A phenylalanine in a loop of the minor tail protein is the most distinctive residue of this site, which otherwise spans several strands and a proline-rich stretch. The binder is an antibody Fv, numbered sequentially along each chain. All structures here are computed, and every verdict on binding comes from calculated interface scores, not experiments.

Target sequence: MSTTVIRAIGELTPPPPEPVAVQIVEVHASRIELRAGDQTISVATLFSRGPSWVVDPSIPGVPPCPAFLVTNRSEAIDALTQVGHIYVAAKTGEIK

Starting design: VH: EVQLQESGTELVKPGASVKISCKASGYTFTSYQMHWVKQRPEQGLEWIGYILTSLGIAKYNEKFKVKATLTADQSSSTAYMQLNSLTSEDSAVYFCKRERWSSDYYDYWGQGTTLTVSS VL: DIELTQSPSSLSASLGGKVTITCKASQDIHKLLGWYQHKPGKGPRLLIHYTSKLQPGIPSRFRGSGSGRDYSFSISNLEGGDIATYYCLQDLESYTFGGGTKLEIK

Backbone model:
């Protein structure tokens, strides 16, 4: 999520940070990516013809986390969405 | 530093089984997948499968689904590949490799284990 | 299964020259293709992932491109250290290597 900042005229203030935008992209029926522009941030892949999905919750520049299973595609999307929230927070300086 | 240390050269008889190890150090073992690759001079590289080290579950190339069994021991940070019912076609160099999906991943491989199957 | 047809199987070139290797997939692999270098006595080394993204520490004289089913890899300003076998790899599903290209420098 991006942050909106109102800047006072005539004062020396830093410009607001660029909005951080992420999107969920279905690259293939068995692969879903969390992307920021052209950069792949995190991935979920169909495990063994389904219905389970493996989610890799790691993001670039942050110590990697173990992958985990979810039971369906919707849960994989939900998991990547949560990774996206963490990524955006990290890029805007809201956590660690 | 990241290191993957494989077991040494193995000489085995046809029909036997062998278990090749890959001991990881220098990183959090459960945060990466471990992949296995077969190399023969005339057949090049073949992907065997991977194991999710945190969960102990594996995905296999269909060609190797009966031949290979992948396991991992989190307490020793070691991945294993067992090869069953060995034949001369299993003679090869076998590599483990660490993997994670990211545009910024560094690629790390073991030094290879040479398996020779002969009578 | 996704098949990768890599061409040529062997290649001979001069120091300072340029070579191009191609990899054709049996189906659209959505740019999920990497290029590996393999020298005898060492493990393979990833040079390029996602078609064109260089791994850290890999010089820009290595280049990848392509989309859909058709992918290319080139090495410019060839050096003796580039003598190796090169492989493409798709990682869309069930990971597949191409047949390999042996590079010799005369």
């Amino acid at each position: 999520m991006s942050t909106t900042v109102i800047r006072a005229i005539g004062e020396l203030t830093p410009p607001p940070p660029e909005p951080v935008a992420v999107q969920i992209v279905e690259v293939h029926a068995s692969r879903i990516e969390l992307r920021a522009g052209d950069q792949t941030i995190s991935v979920a892949t169909l495990f063994s013809r389904g219905p389970s999905w493996v989610v890799d919750p790691s993001i670039p520049g942050v110590p990697p986390c173990p992958a985990f299973l979810v039971t369906n595609r919707s849960e994989a999307i939900d998991a990547l969405t949560q990774v996206g929230h963490i990524y955006v927070a990290a890029k805007t300086g809201e956590i660690k | 530093e990241v290191q993957l240390q494989e077991s040494g050269t193995e000489l085995v008889k046809p029909g036997a089984s062998v278990k090749i190890s890959c001991k990881a150090s220098g990183y959090t073992f459960t945060s990466y997948q471990m992949h296995w690759v077969k190399q023969r001079p005339e057949q090049g590289l073949e992907w065997i499968g991977y194991i999710l080290t945190s969960l102990g579950i594996a995905k296999y190339n269909e060609k190797f689904k009966v031949k290979a069994t992948l396991t991992a021991d989190q307490s020793s940070s070691t991945a294993y590949m067992q090869l069953n019912s060995l034949t001369s076609e299993d003679s090869a160099v076998y590599f483990c490799k660490r993997e994670r999906w990211s545009s910024d991943y560094y690629d790390y491989w073991g030094q290879g284990t040479t398996l020779t199957v002969s009578s | 299964d996704i098949e990768l047809t890599q061409s040529p199987s062997s290649l001979s070139a001069s120091l300072g020259g340029k070579v191009t290797i191609t990899c054709k997939a049996s189906q659209d692999i959505h740019k999920l293709l990497g290029w590996y270098q393999h020298k005898p006595g060492k493990g393979p080394r990833l040079l390029i992932h996602y078609t064109s993204k260089l791994q850290p520490g890999i010089p820009s004289r290595f280049r990848g491109s392509g989309s859909g089913r058709d992918y290319s890899f080139s090495i410019s300003n060839l050096e003796g250290g580039d003598i190796a076998t090169y492989y493409c790899l798709q990682d869309l599903e069930s990971y597949t290597f191409g047949g390999g290209t042996k590079l010799e420098i005369k």

Residues labelled heavy-chain or light-chain belong to the antibody, as do all substitutions; the rest are the target's. Each variant is built on the working design, the best so far, and compared with it.

The first variant combines heavy-chain I57L, S102R and Y105I. The isoleucine lies against F47 and L69, the serine grazes T40, and the tyrosine has no steady contact. It is inferior by the score. The model cannot place it reliably, so no single substitution can be blamed.

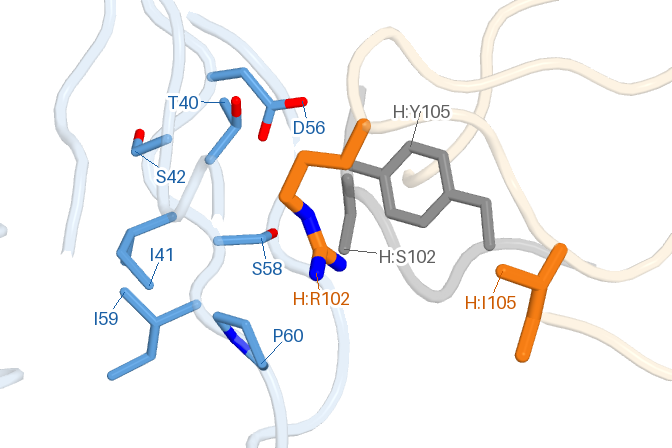
Heavy-chain S102R and Y105I near T40, S42 and D56, with old side chains gray, new ones orange and target residues blue. These views use one predicted model apiece and draw its polar contacts as dashes; the discussion ignores those that don't recur across predictions.

Next come heavy-chain S31W and L52V with light-chain L92T. The serine rests on P64 and hydrogen-bonds to its backbone, while the leucines touch V54 and H28, respectively. By the score, this too is inferior. Its placement is uncertain, leaving the cause open.

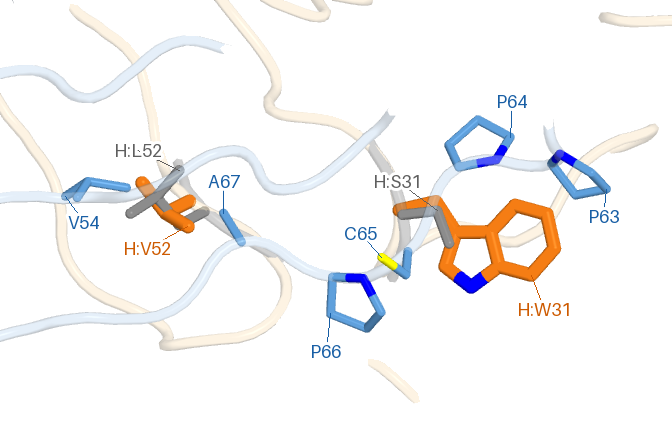
Heavy-chain S31W and L52V with V54, P64 and P66.

Heavy-chain S103L replaces a CDR-H3 serine that only brushes Q39 and T40. The variant is far superior by the score and becomes the working design. The leucine settles against T40; heavy-chain L52 gains F47 and heavy-chain W101 gains A67, although heavy-chain R100 loses its hydrogen bond to S58. A larger nonpolar side chain probably covers strand surface that serine leaves exposed.

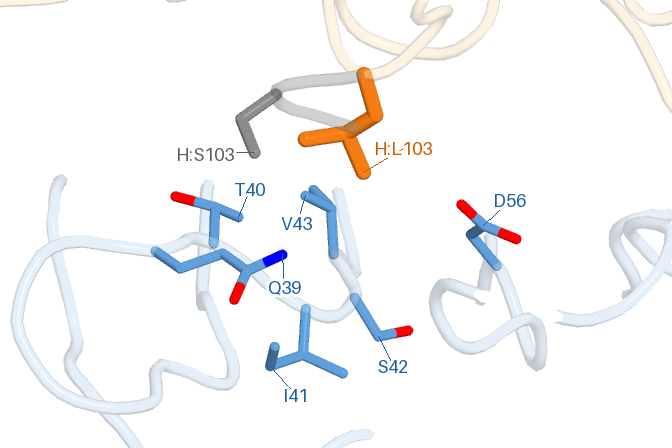
Heavy-chain S103L beside T40, S42 and V43.

Heavy-chain K59Y and W101L now arrive with light-chain L32Q. The lysine has no steady partner, the tryptophan spreads over V43, T45, V54, D56 and A67, and the leucine touches R31. The score ranks this combination superior, and all three are carried forward. The new tyrosine lies against F47 and S48. Heavy-chain L101 keeps V43 and V54 and forms a backbone hydrogen bond to R31, as does heavy-chain S102. The glutamine retains R31 and hydrogen-bonds to E33. Added aromatic packing and better polar pairing may outweigh a few losses, including heavy-chain L55 on F68, but the credit cannot be divided.

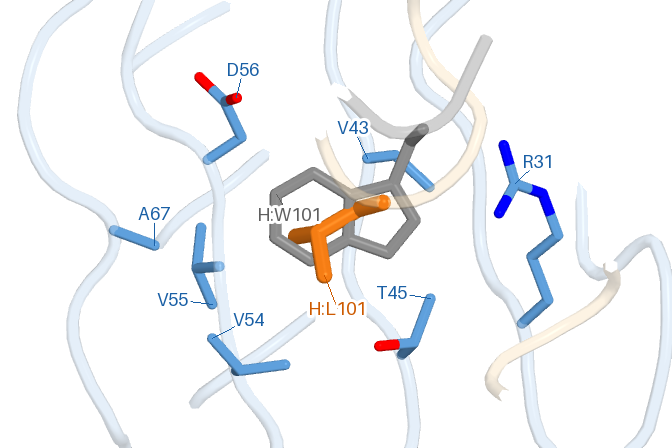
Heavy-chain W101L among R31, V43, T45 and V54.

Heavy-chain I57A shortens the CDR-H2 side chain lying against F47 and L69. The result is superior by the score, and the alanine joins the working design. It touches only F47, while the backbone of heavy-chain Y60 gains a hydrogen bond to R49. Less bulk may let this part of the heavy chain sit closer to the target's loop.

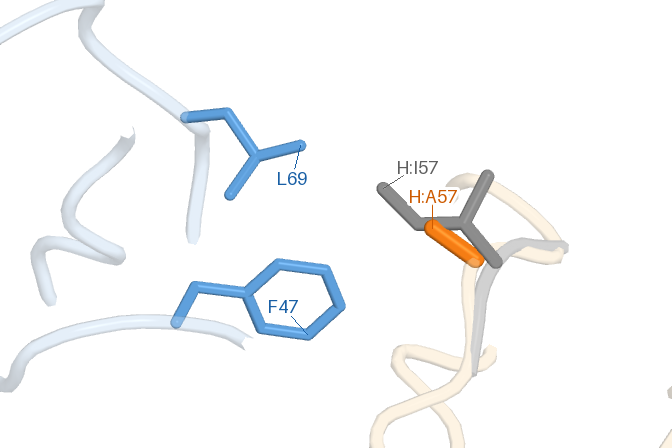
Heavy-chain I57A with F47 and L69.

Heavy-chain Y32S removes the CDR-H1 ring that rests on P64. This alone makes the variant far inferior by the score. No dependable binding geometry is predicted. Aromatic rings pack well against proline, and serine is probably too small to substitute, though the tyrosine may also support its own loop.

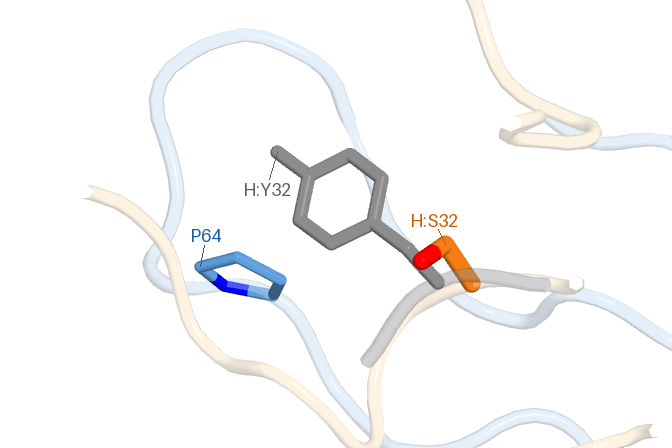
Heavy-chain Y32S beside P64.

The following variant enlarges three heavy-chain residues through S31W, A57V and Y59W. The serine contacts P64 and C65, the alanine F47, and the tyrosine F47 and S48. It comes out far inferior by the score. All three keep their neighbours, and heavy-chain W31 adds P66 while giving up the hydrogen bond. However, heavy-chain Y32 leaves P64, and heavy-chain Y60 and E62 lose their hydrogen bond and salt bridge to R49. The combined bulk seems to displace useful contacts nearby.

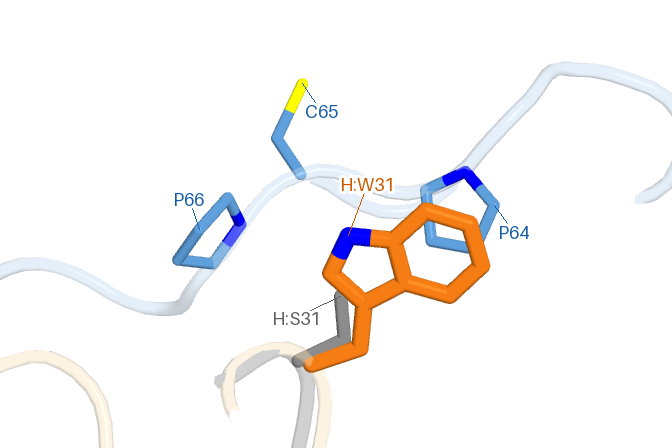
Heavy-chain S31W with P64, C65 and P66.

Light-chain E93S changes a CDR-L3 glutamate lying against S30 and T45. The score is essentially unchanged, so the glutamate stays. Serine keeps both contacts and adds a hydrogen bond to S30, suggesting that neither the charge nor the extra bond matters much here.

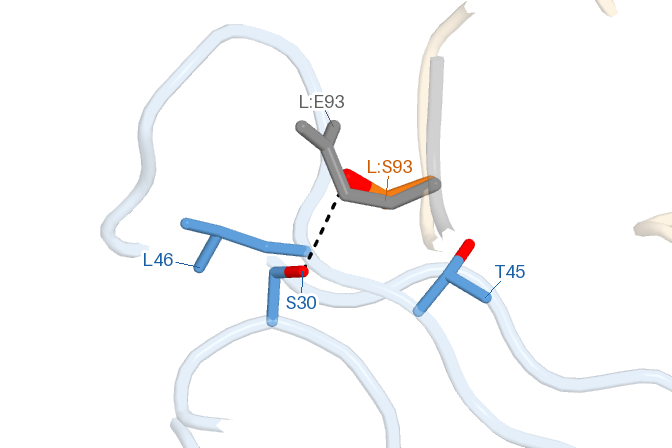
Light-chain E93S near S30 and T45.

Heavy-chain Y59K and L103R are paired with light-chain H30D. The tyrosine covers F47 and S48, the leucine now reaches T40, S42, V43 and D56, and the histidine touches V27 and H28, hydrogen-bonding to the V27 backbone. Together they are far inferior by the score. The lysine keeps F47 and bonds to the L46 backbone, and the aspartate keeps V27 and forms a salt bridge with R35, but the arginine finds no steady partner. Light-chain D1 and L92 also lose their bonds to R49 and R31. The new polar contacts apparently cannot repay these combined losses.

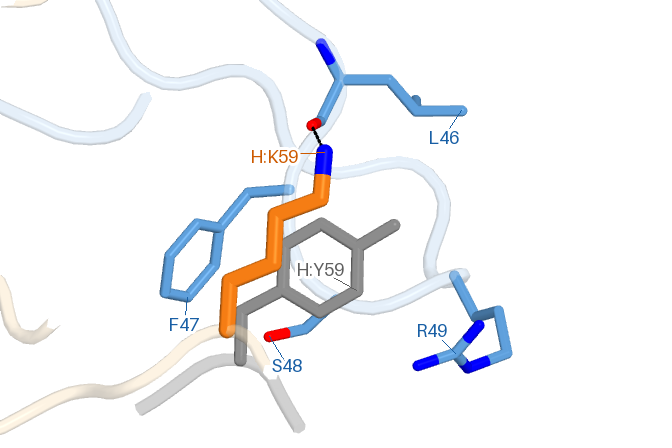
Heavy-chain Y59K with L46, F47, S48 and R49.

Heavy-chain S31E, L52F and S102N alter, in order, the serine on P64 and C65, the leucine among F47, V54 and L69, and the serine whose backbone bonds to R31. The score places this variant far below the working design, as clearly inferior. Its position on the target is unresolved. Phenylalanine might crowd the leucine's niche, but nothing isolates that effect.

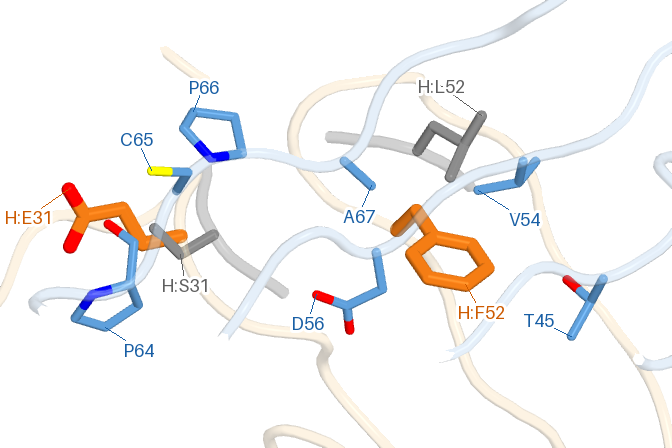
Heavy-chain L52F and S31E near V54, P64 and P66.

Light-chain Y50E replaces a CDR-L2 tyrosine that now only skims R35. The two designs score about level, and the tyrosine is retained. The glutamate grazes T40 and makes no salt bridge with R35, so this position appears peripheral.

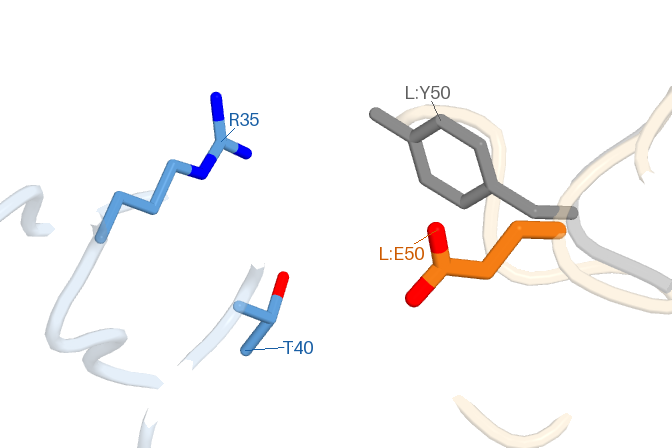
Light-chain Y50E with R35 and T40.

Light-chain D28N neutralizes an aspartate in marginal contact with H28. The score hardly moves, and the substitution is not kept. Asparagine is just as loosely engaged, which probably explains why the charge makes little difference.

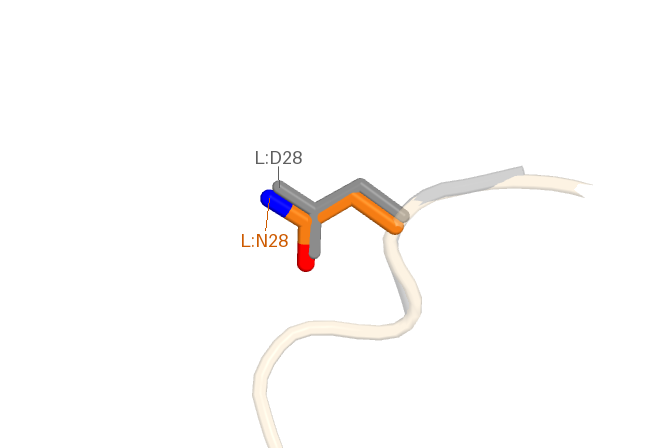
Light-chain D28N, with no target residue near enough to be drawn.

Heavy-chain L103I reshapes the side chain lying over T40, S42, V43 and D56. This variant is equivalent by the score, and leucine remains. Isoleucine holds only V43 and D56, suggesting that nonpolar bulk here matters more than the particular contacts with T40 and S42.

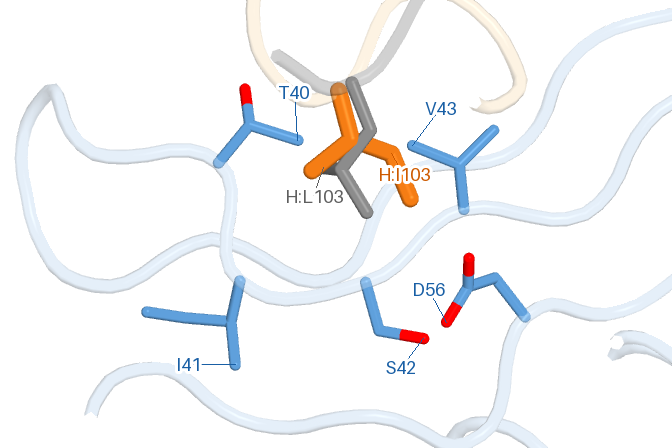
Heavy-chain L103I with T40, S42, V43 and D56.

Heavy-chain Y32M and A57L come with light-chain D28Y, at positions that touch P64, F47 and, faintly, H28. By the score, the combination is far inferior. The model offers no trustworthy complex. Losing the ring on P64 and restoring bulk beside F47 both fit earlier results, but their effects cannot be separated.

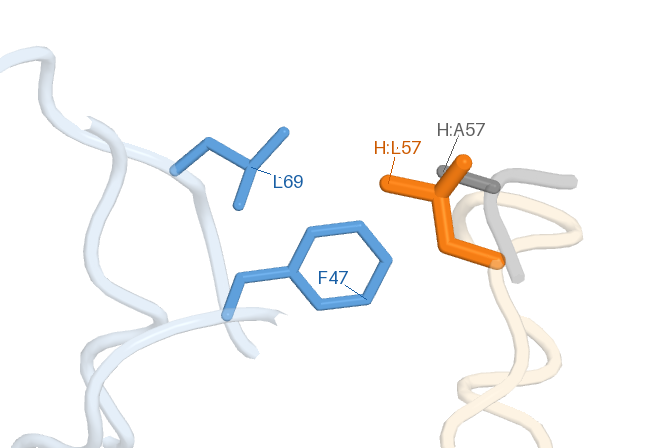
Heavy-chain A57L beside F47 and L69.

Heavy-chain S31P replaces the serine that touches P64 and C65 and hydrogen-bonds to the P64 backbone. It scores much the same, so the working design keeps serine. Proline preserves both packing contacts without the hydrogen bond, while heavy-chain R100 slips off P64. A compact side chain seems sufficient here.

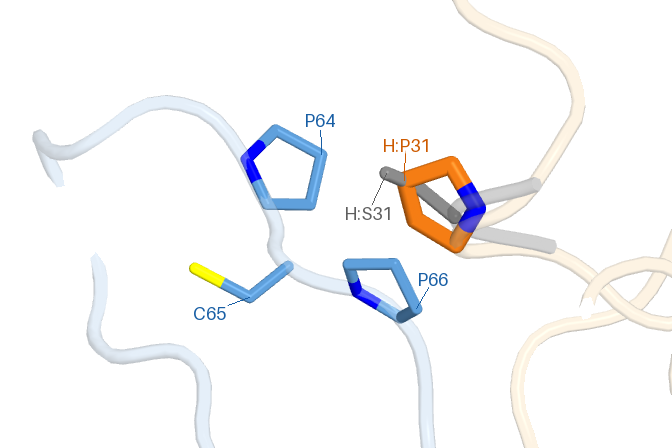
Heavy-chain S31P with P64, C65 and P66.

Heavy-chain R100Q changes the CDR-H3 arginine that forms a salt bridge with D56 and leans on P64. The variant proves far inferior by the score. It cannot be positioned with confidence, so the explanation rests on the arginine's contacts: glutamine is shorter and neutral, and cannot supply the charge pair with D56.

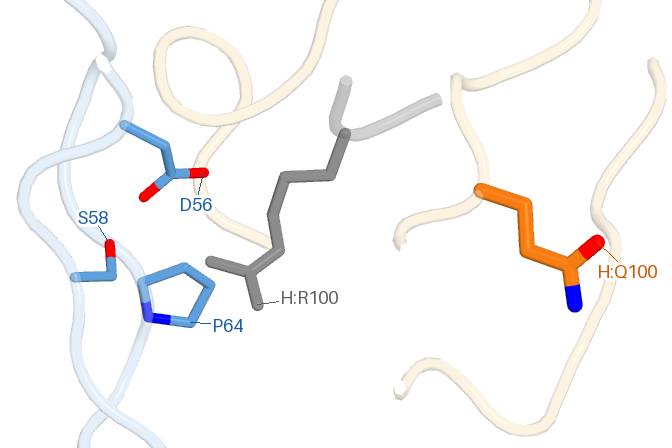
Heavy-chain R100Q, laid onto the earlier design's pose, with D56, S58 and P64.

Heavy-chain L101Q puts an amide in place of the leucine that lies on V43 and V54 and bonds to R31 through its backbone. The score rates it inferior. Glutamine keeps those contacts and adds hydrogen bonds to T45 and the V54 backbone, yet heavy-chain Y60 loses its bond to R49, and light-chain Q32 and L92 each lose an interaction with R31. Burying a polar group between valines may cost more than its hydrogen bonds return.

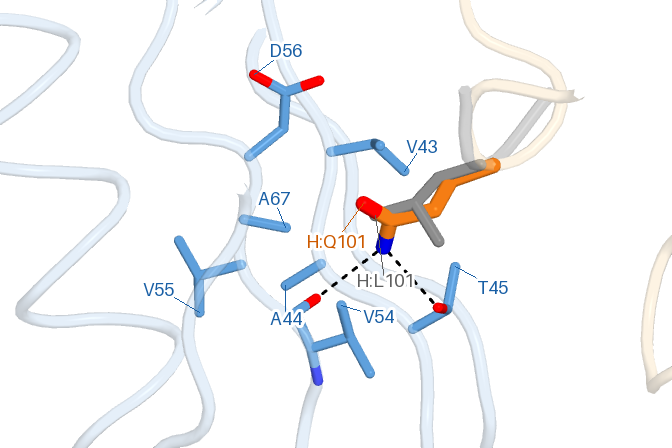
Heavy-chain L101Q among V43, T45 and V54.

The best design overall is the fifth variant, carrying heavy-chain I57A, K59Y, W101L and S103L with light-chain L32Q. It is far superior to the start by the score, and its interface is predicted with confidence.

Final design: VH: EVQLQESGTELVKPGASVKISCKASGYTFTSYQMHWVKQRPEQGLEWIGYILTSLGAAYYNEKFKVKATLTADQSSSTAYMQLNSLTSEDSAVYFCKRERLSLDYYDYWGQGTTLTVSS VL: DIELTQSPSSLSASLGGKVTITCKASQDIHKQLGWYQHKPGKGPRLLIHYTSKLQPGIPSRFRGSGSGRDYSFSISNLEGGDIATYYCLQDLESYTFGGGTKLEIK

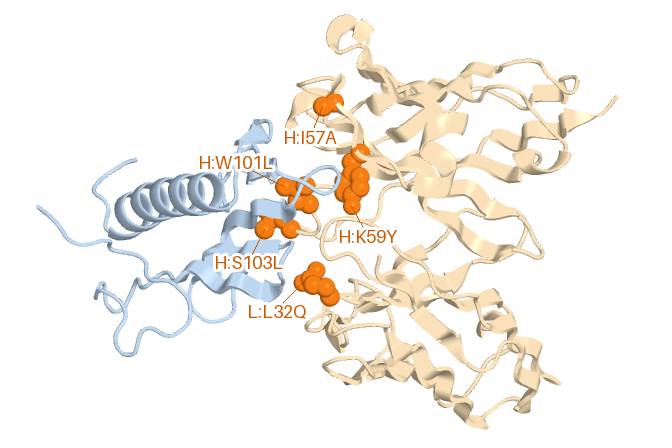
The final complex, with the target pale blue, the binder pale orange and side chains that differ from the start as orange spheres.

For this target, the predictions favor a tyrosine at heavy-chain 32 against P64, an arginine at heavy-chain 100 paired with D56, and medium-sized nonpolar side chains over V43 and V54: leucine at heavy-chain 101, and leucine or isoleucine at heavy-chain 103. Around F47 they favor a small residue at heavy-chain 57, flanked by heavy-chain L52 and Y59, although those two are never tested alone. The favored design also keeps backbone hydrogen bonds to R31 and R49, and salt bridges from heavy-chain E62 and light-chain D1 to R49. Heavy-chain 31 accepts serine or proline, and light-chain 28, 50 and 93 each tolerate the single substitution tried alone there. The predictions argue against stripping the ring from P64, neutralizing the partner of D56, crowding F47, or trading nonpolar cover on the strands for extra hydrogen bonds.